# Substitutions in a minibinder against a Bacillaceae glutaredoxin

The target is a glutaredoxin from Bacillaceae, or possibly one domain of it: MMNQVHFYTKTSCKLCDDAKAMLDTYQLMYDFEIIEHNIEEDEQLLEKYFLTIPVIKINHKELDAAELNMATLDDFLSENLPR

The starting design is a 94-residue minibinder: SIVYRQLKEFKKFVKKLKKKVKEPKKKAVLEVIDSRIRKDFKKYETLKRQVKLGGAPGRSPETVLRMYEKAEEQFKRNEVAAMKLLSSNELIVQ

Backbone model:
């Protein structure tokens, strides 16, 4: 089973669109599947992530909007994905 | 100033690659990298100007200097990550 990277997003979000583009690009370098979650469709997700989206999550580790850039995403993927 | 010069040169290099590369997947990689570099360069120019002026509205000289130093470190690391991505897609020789 391919490793899963969870992506928490919403519509009309420029930062989210930028993050998705970076994540798509890193699929060329790392082997993983992107599972998108639109937080607007789930009250619990909205409460949890509204102020911090976009959020990228692998298992219990998260990378949110405040930290997200090219280098931190590369670090996050390399540290939390097997080989 | 060395970091600024390096960022400016990297920006030029990526733009030249964008003009030469035709493969869609490789162009997409270059577009993502170019977008990040442009944002980093704009942020760098803004902070550089504020440091030169000794601050900005609502920001002490000390705060602006710390932001500038933190931004320089971030830009260097983003360039390293971008170079990794370019190399893994055969856009540069390692």
């Amino acid at each position: 089973m391919m490793n899963q990277v969870h992506f928490y997003t919403k519509t009309s979000c420029k930062l989210c669109d930028d993050a998705k583009a970076m994540l798509d690009t890193y699929q060329l370098m790392y082997d993983f599947e992107i599972i998108e979650h639109n937080i607007e469709e789930d009250e619990q997700l909205l409460e949890k992530y509204f102020l911090t989206i976009p959020v990228i999550k692998i298992n219990h580790k998260e990378l949110d909007a405040a930290e997200l850039n090219m280098a931190t995403l590369d670090d996050f993927l390399s540290e939390n994905l097997p080989r | 100033s060395i970091v600024y010069r390096q960022l400016k040169e990297f920006k030029k290099f990526v733009k030249k690659l964008k003009k030469k590369v035709k493969e869609p997947k490789k162009k997409a990689v270059l577009e993502v990298i170019d977008s990040r570099i442009r944002k980093d360069f704009k942020k760098y120019e803004t902070l550089k100007r504020q440091v030169k002026l000794g601050g900005a509205p609502g920001r002490s000289p000390e705060t602006v200097l710390r932001m500038y130093e933190k931004a320089e470190e971030q830009f260097k690391r983003n360039e390293v990550a971008a170079m990794k991505l370019l190399s893994s897609n055969e856009l540069i020789v390692q």

The site is mostly helical. One stretch of the target contributes K14, D18, A21, M22 and D24 through M29, and another contributes M70, A71, D74 and D75, with N69 in the adjoining loop. All structures and effects on binding described here are computed rather than measured.

Each round modifies the template, meaning the best design so far, and is compared with it. The starting design has no reliably predicted position on the target, so its contacts are unknown.

## Round 1

The substitution is N to D at position 89, in binder helix 3, where the asparagine has no assignable partner. Predicted binding is reduced. The variant trades a neutral amide for a negative charge, but it also lacks a dependable pose, so no contact explains the result.

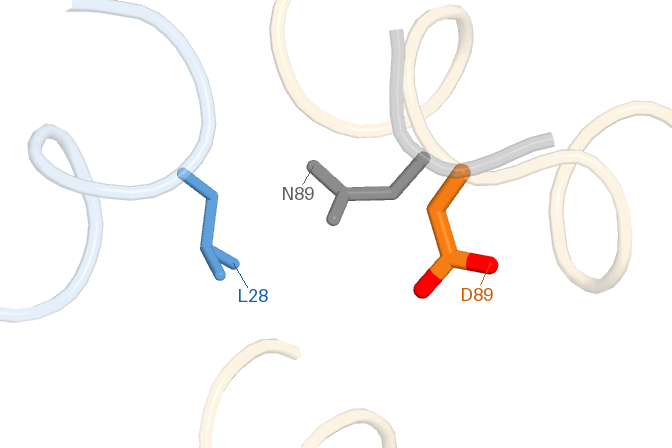
N to D at position 89 with target L28, showing the old side chain in gray, the new one in orange and the target residue in blue. Dashes in these pictures mark polar contacts in a single prediction; only those that persist from model to model count as bonds in the text.

## Round 2

Two nonpolar residues of binder helix 3 become polar: A to S at position 81 and L to Q at position 85. The pair underperforms in silico. Its placement remains uncertain, and although lost hydrophobic surface is a plausible cause, the two effects cannot be separated.

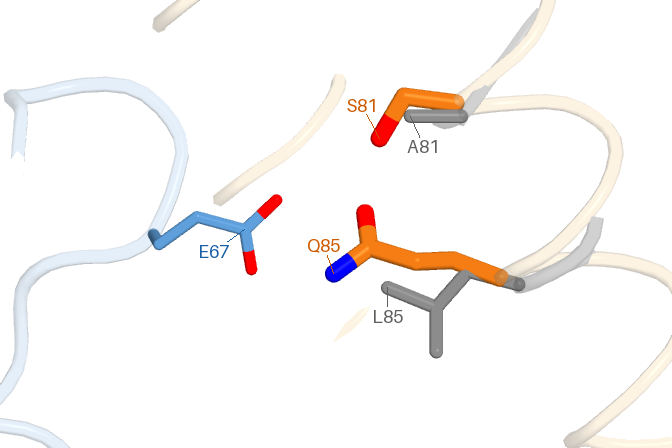
A to S at position 81 and L to Q at position 85 with target E67, the old binder overlaid on the new pose.

## Round 3

L to S at position 85 replaces the same leucine with a small hydroxyl-bearing side chain. This is predicted to impair binding. No clear interface emerges, but the result suggests that leucine's size or nonpolar character is useful here.

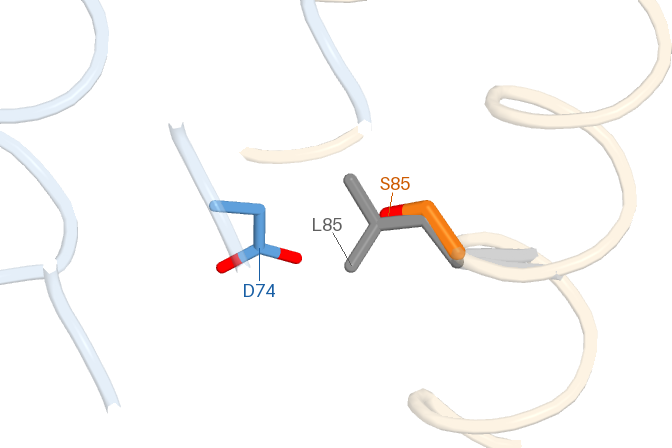
L to S at position 85 with target D74, the old binder overlaid on the new pose.

## Round 4

A to W at position 81 puts a bulky indole where binder helix 3 has only a methyl group. The substitution is expected to reduce affinity. The ring may be hard to accommodate, though the pose is too uncertain to establish a clash.

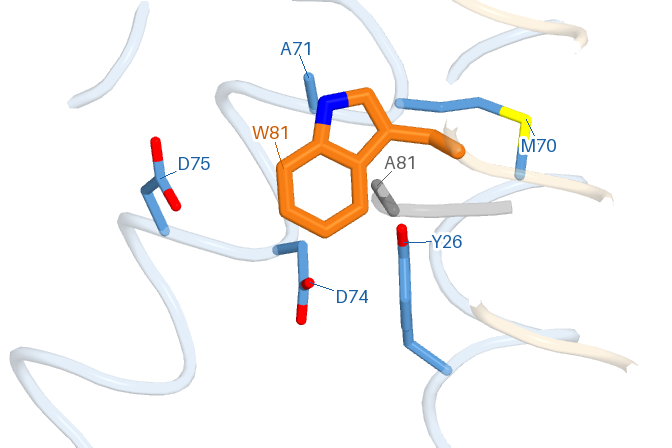
A to W at position 81 with target Y26, M70, A71, D74 and D75.

## Round 5

This round combines V to K at position 29, in binder helix 2, with Q to T at position 74, in helix 3. Together they are predicted to destabilize the complex. One adds a charge and the other shortens a polar side chain, but there are no trustworthy contacts to interpret.

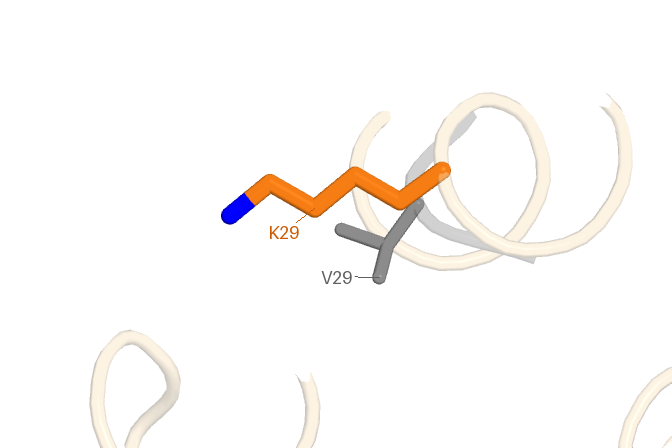
V to K at position 29, the old binder overlaid on the new pose, with no target residue near enough to draw.

## Round 6

R to I at position 36 removes a charge from binder helix 2, while A to P at position 81 alters helix 3. Predicted binding is reduced, and the pose stays unresolved. Proline lacks the backbone hydrogen used in helical bonding and may distort helix 3, although neither substitution is tested alone.

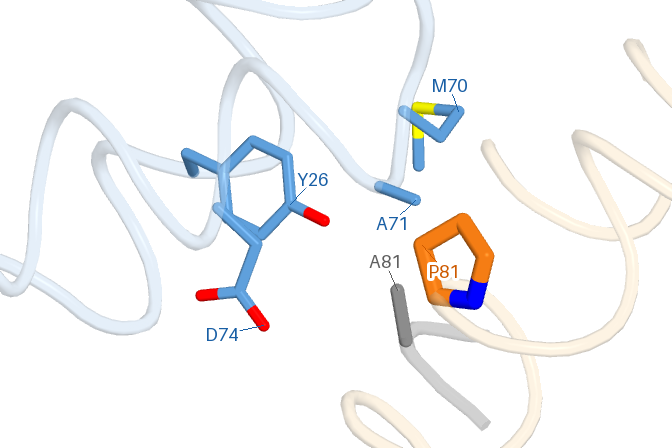
A to P at position 81 with target Y26, M70, A71 and D74.

## Round 7

Two binder side chains grow: A to T at position 28, in helix 2, and N to W at position 78, in helix 3. The variant underperforms the template in silico. Without a settled pose, the cause remains open.

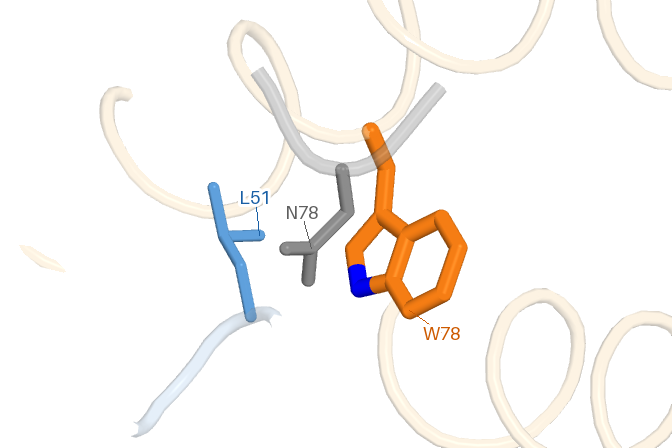
N to W at position 78 with target L51, the old binder overlaid on the new pose.

## Round 8

V to K at position 29 now appears alone, exchanging a short branched side chain for a long charged one. It is expected to reduce affinity. The model supplies no reliable contacts, but on this template lysine is unfavorable even without its partner from round 5.

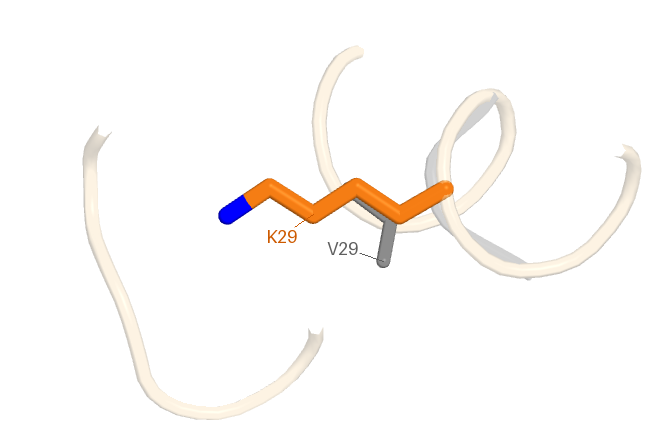
V to K at position 29, the old binder overlaid on the new pose, with no target residue in drawing range.

## Round 9

A to S at position 28 adds a hydroxyl to binder helix 2. The change is predicted to impair binding, and placement is still uncertain. Serine, like the threonine of round 7, favors helices less than alanine does, which may contribute.

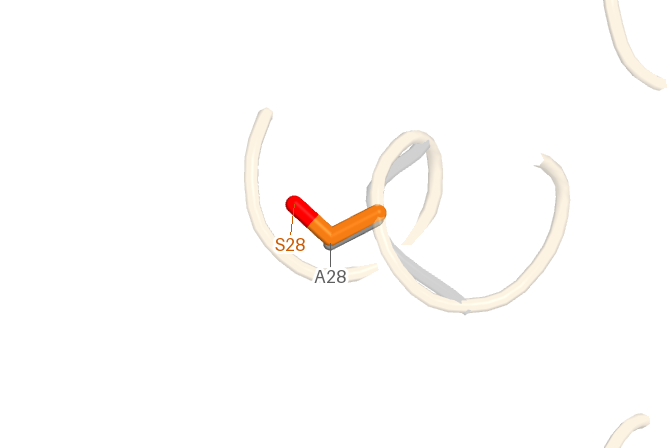
A to S at position 28, the old binder overlaid on the new pose, with no target residue close enough to show.

## Round 10

V to I at position 32 lengthens a nonpolar side chain in binder helix 2 by one carbon. Predicted binding is reduced, with no dependable interface to explain why. The starting design remains the template.

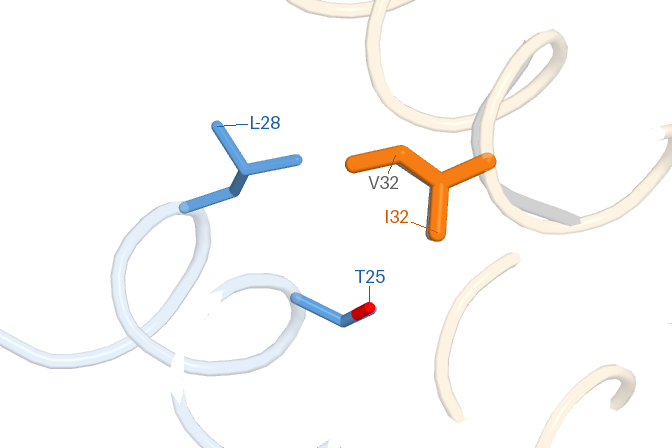
V to I at position 32 with target T25 and L28.

## Round 11

The substitutions are R to V at position 36, in binder helix 2, and N to L at position 89, in helix 3. Neither old residue has known contacts. Predicted binding is greatly improved, and this variant becomes the template.

The binder now takes a well-defined pose. Its V36 rests against target M22 and M70, while its L89 meets target L28. These nonpolar partners probably suit valine and leucine better than arginine and asparagine, which are costly to remove from water. The gain belongs to the pair, since neither substitution is isolated.

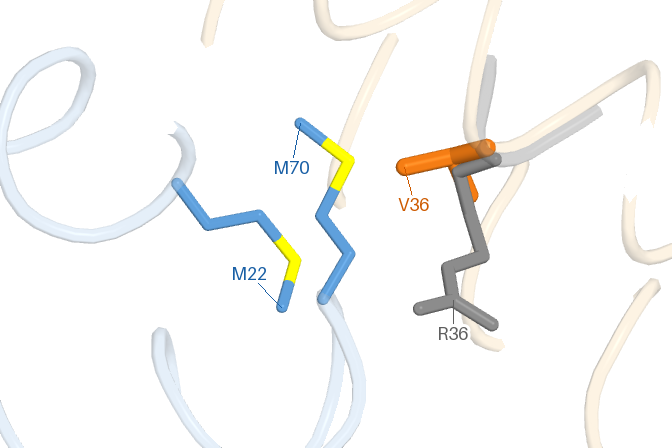
R to V at position 36 with target M22 and M70.

## Round 12

K to Y at position 26 replaces a lysine in binder helix 2 that has no persistent contact with the target. The substitution is expected to enhance affinity and is carried forward.

Binder Y26 lies against target L28, and its ring probably helps cover that hydrophobic side chain. Contacts also shift elsewhere: binder N78 gains target M70, and binder L85 gains target Y26 and M70. Meanwhile, binder V32 leaves target M22, and binder I33 and A82 lose their packing against target M70. The benefit may therefore include some reseating of both helices.

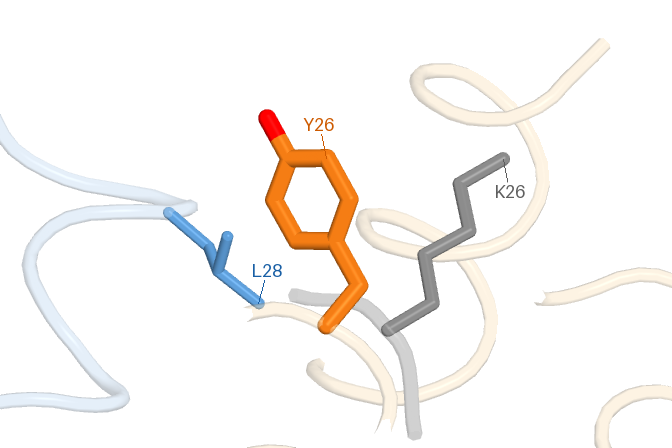
K to Y at position 26 with target L28.

## Round 13

S to A at position 88 removes the hydroxyl from a residue in binder helix 3 that only grazes target M29. This is predicted to destabilize the complex substantially.

Alanine makes similarly faint contact, so the local picture does not explain the size of the effect. Elsewhere, binder I33 regains target M70, but binder V32, V36 and R77 lose packing against target T25, M22 and A71, respectively. A less favorable fit across the interface may be responsible.

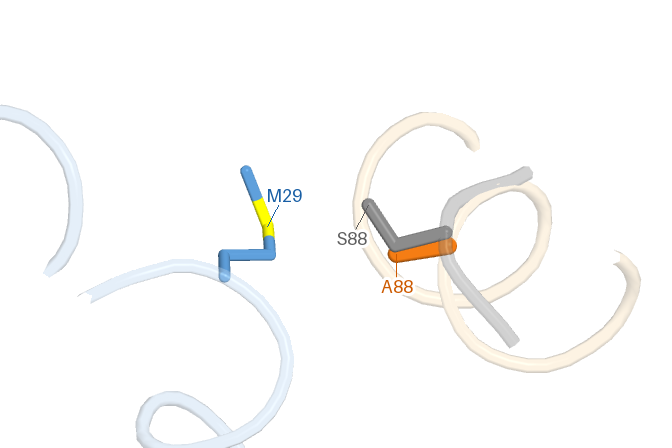
S to A at position 88 with target M29.

## Round 14

R to E at position 77 reverses a charge in binder helix 3. The arginine sits against target A71 and forms a salt bridge with target D75. Predicted binding is sharply reduced.

Binder E77 just brushes target A71, the salt bridge is gone, and binder V36 loses target M22. The likely problem is electrostatic, since glutamate gives up the attraction to the target's aspartate and may be repelled by it.

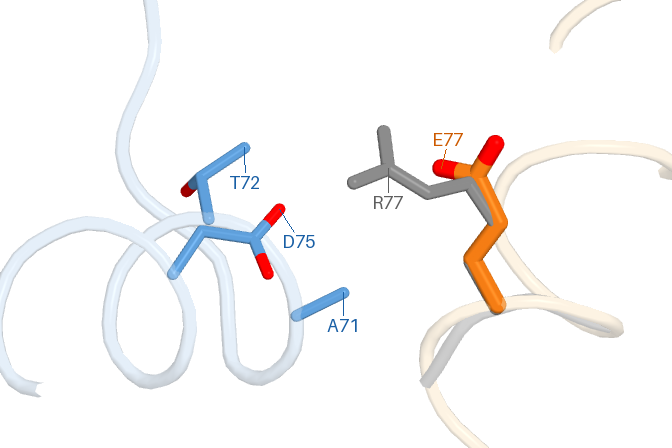
R to E at position 77 with target A71, T72 and D75.

## Round 15

R to E at position 77 is paired with A to L at position 82, also in binder helix 3. In the template, R77 engages target A71 and D75, while A82 scarcely reaches target M70. The pair underperforms in silico, though by less than the charge reversal alone.

The salt bridge is again absent, but binder L82 now packs against target M70. Binder V29 and V32 lose target T25, and binder V36 loses target M22. Leucine's added nonpolar contact may partly offset the charge reversal, but its value alongside R77 is untested.

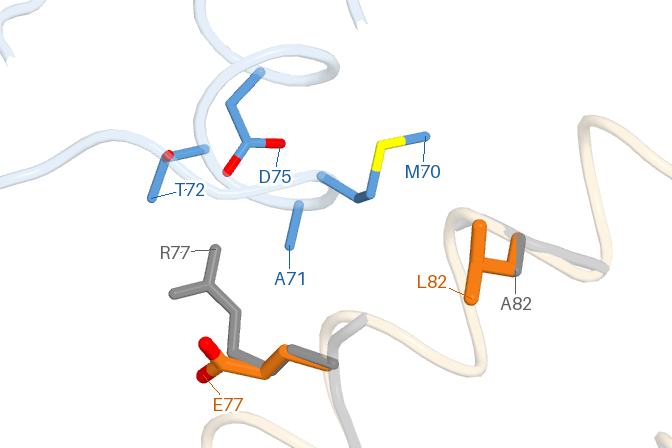
R to E at position 77 and A to L at position 82 with target M70, A71, T72 and D75.

## Round 16

Binder helix 3 receives Q to Y at position 74 and I to V at position 92. The glutamine contacts target N69, and the isoleucine contacts target L28. The combination is predicted to impair binding severely.

The binder can no longer be placed reliably. Tyrosine might crowd the target's loop, or the shorter valine might cover target L28 less well, but these possibilities cannot be distinguished.

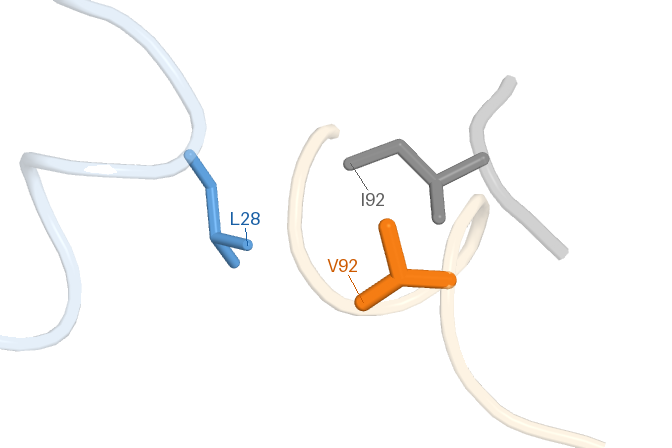
I to V at position 92 with target L28.

## Round 17

V to K at position 29 is applied to the template from round 12, where this helix 2 valine rests on target T25. The variant outperforms the template in silico and replaces it.

Binder K29 hydrogen bonds to the backbone of target D24 and lies along target T25 and L28. Binder I33 gains target T25, and binder L85 and S88 gain target L28. Binder R77 loses its packing against target A71 but keeps its salt bridge.

Lysine seems to suit this spot because its carbon chain can pack while its amino group reaches a backbone carbonyl. The same substitution reduces predicted binding in round 8, so its benefit probably depends on the rest of the interface holding it in place.

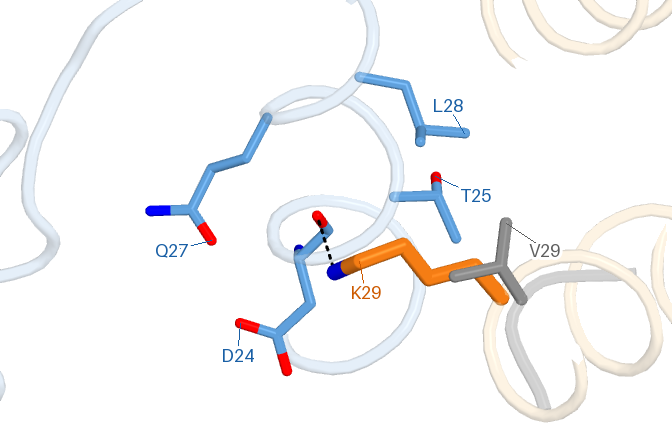
V to K at position 29 with target D24, T25, Q27 and L28.

## Round 18

L to W at position 85 enlarges a residue in binder helix 3 that touches target T25, Y26, L28, M29 and M70. The substitution is expected to reduce affinity greatly and is not kept.

The variant has no well-defined pose. Tryptophan is probably too large for the space that leucine occupies. Together with the serine result in round 3, this suggests a preference for a medium-sized hydrophobic side chain.

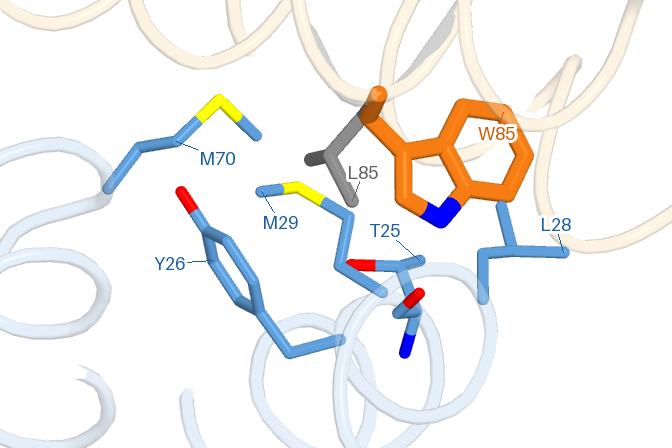
L to W at position 85 with target T25, Y26, L28, M29 and M70, the variant overlaid on the template's pose.

## The final design

The best design is the round 17 variant, whose predicted binding is greatly improved over the start. It carries K to Y at position 26, V to K at position 29, R to V at position 36 and N to L at position 89.

Its sequence is: SIVYRQLKEFKKFVKKLKKKVKEPKYKAKLEVIDSVIRKDFKKYETLKRQVKLGGAPGRSPETVLRMYEKAEEQFKRNEVAAMKLLSSLELIVQ

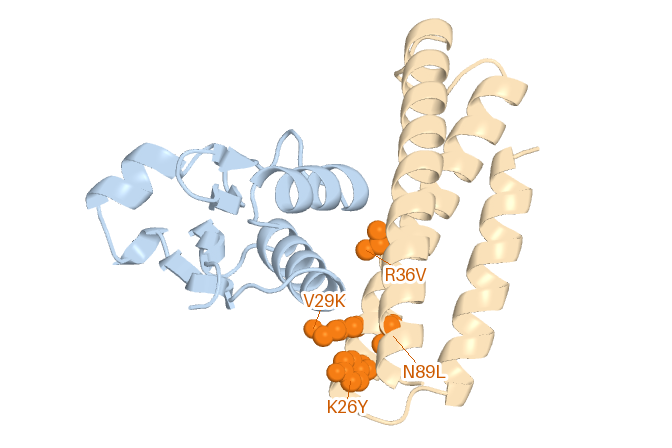
The whole final complex, with the target in pale blue, the binder in pale orange and the side chains that differ from the start as orange spheres.

## What this target wants from a binder

The predictions favor a largely nonpolar face across binder helices 2 and 3. Leucine at binder position 85 reaches both stretches of the site, and valine at position 36 covers target M22 and M70. Target L28 is surrounded by binder Y26, K29, L85, S88, L89 and I92, with an aromatic ring favored at position 26 and leucine fitting at position 89.

Polar contacts complete the modelled interface. Binder R77 pairs with target D75, and binder K29 reaches the backbone of target D24 once the surrounding interface is established. Binder K84 pairs with target D74, and binder N78 hydrogen bonds to the backbone of target M70 and A71, although no round isolates either role.

The predictions disfavor an acidic residue at binder position 77 or 89, a polar or very bulky one at 85, tryptophan at 81, and alanine in place of serine at 88. Results from a binder without a settled pose deserve caution, because a side chain can fare differently once its neighbors engage the target.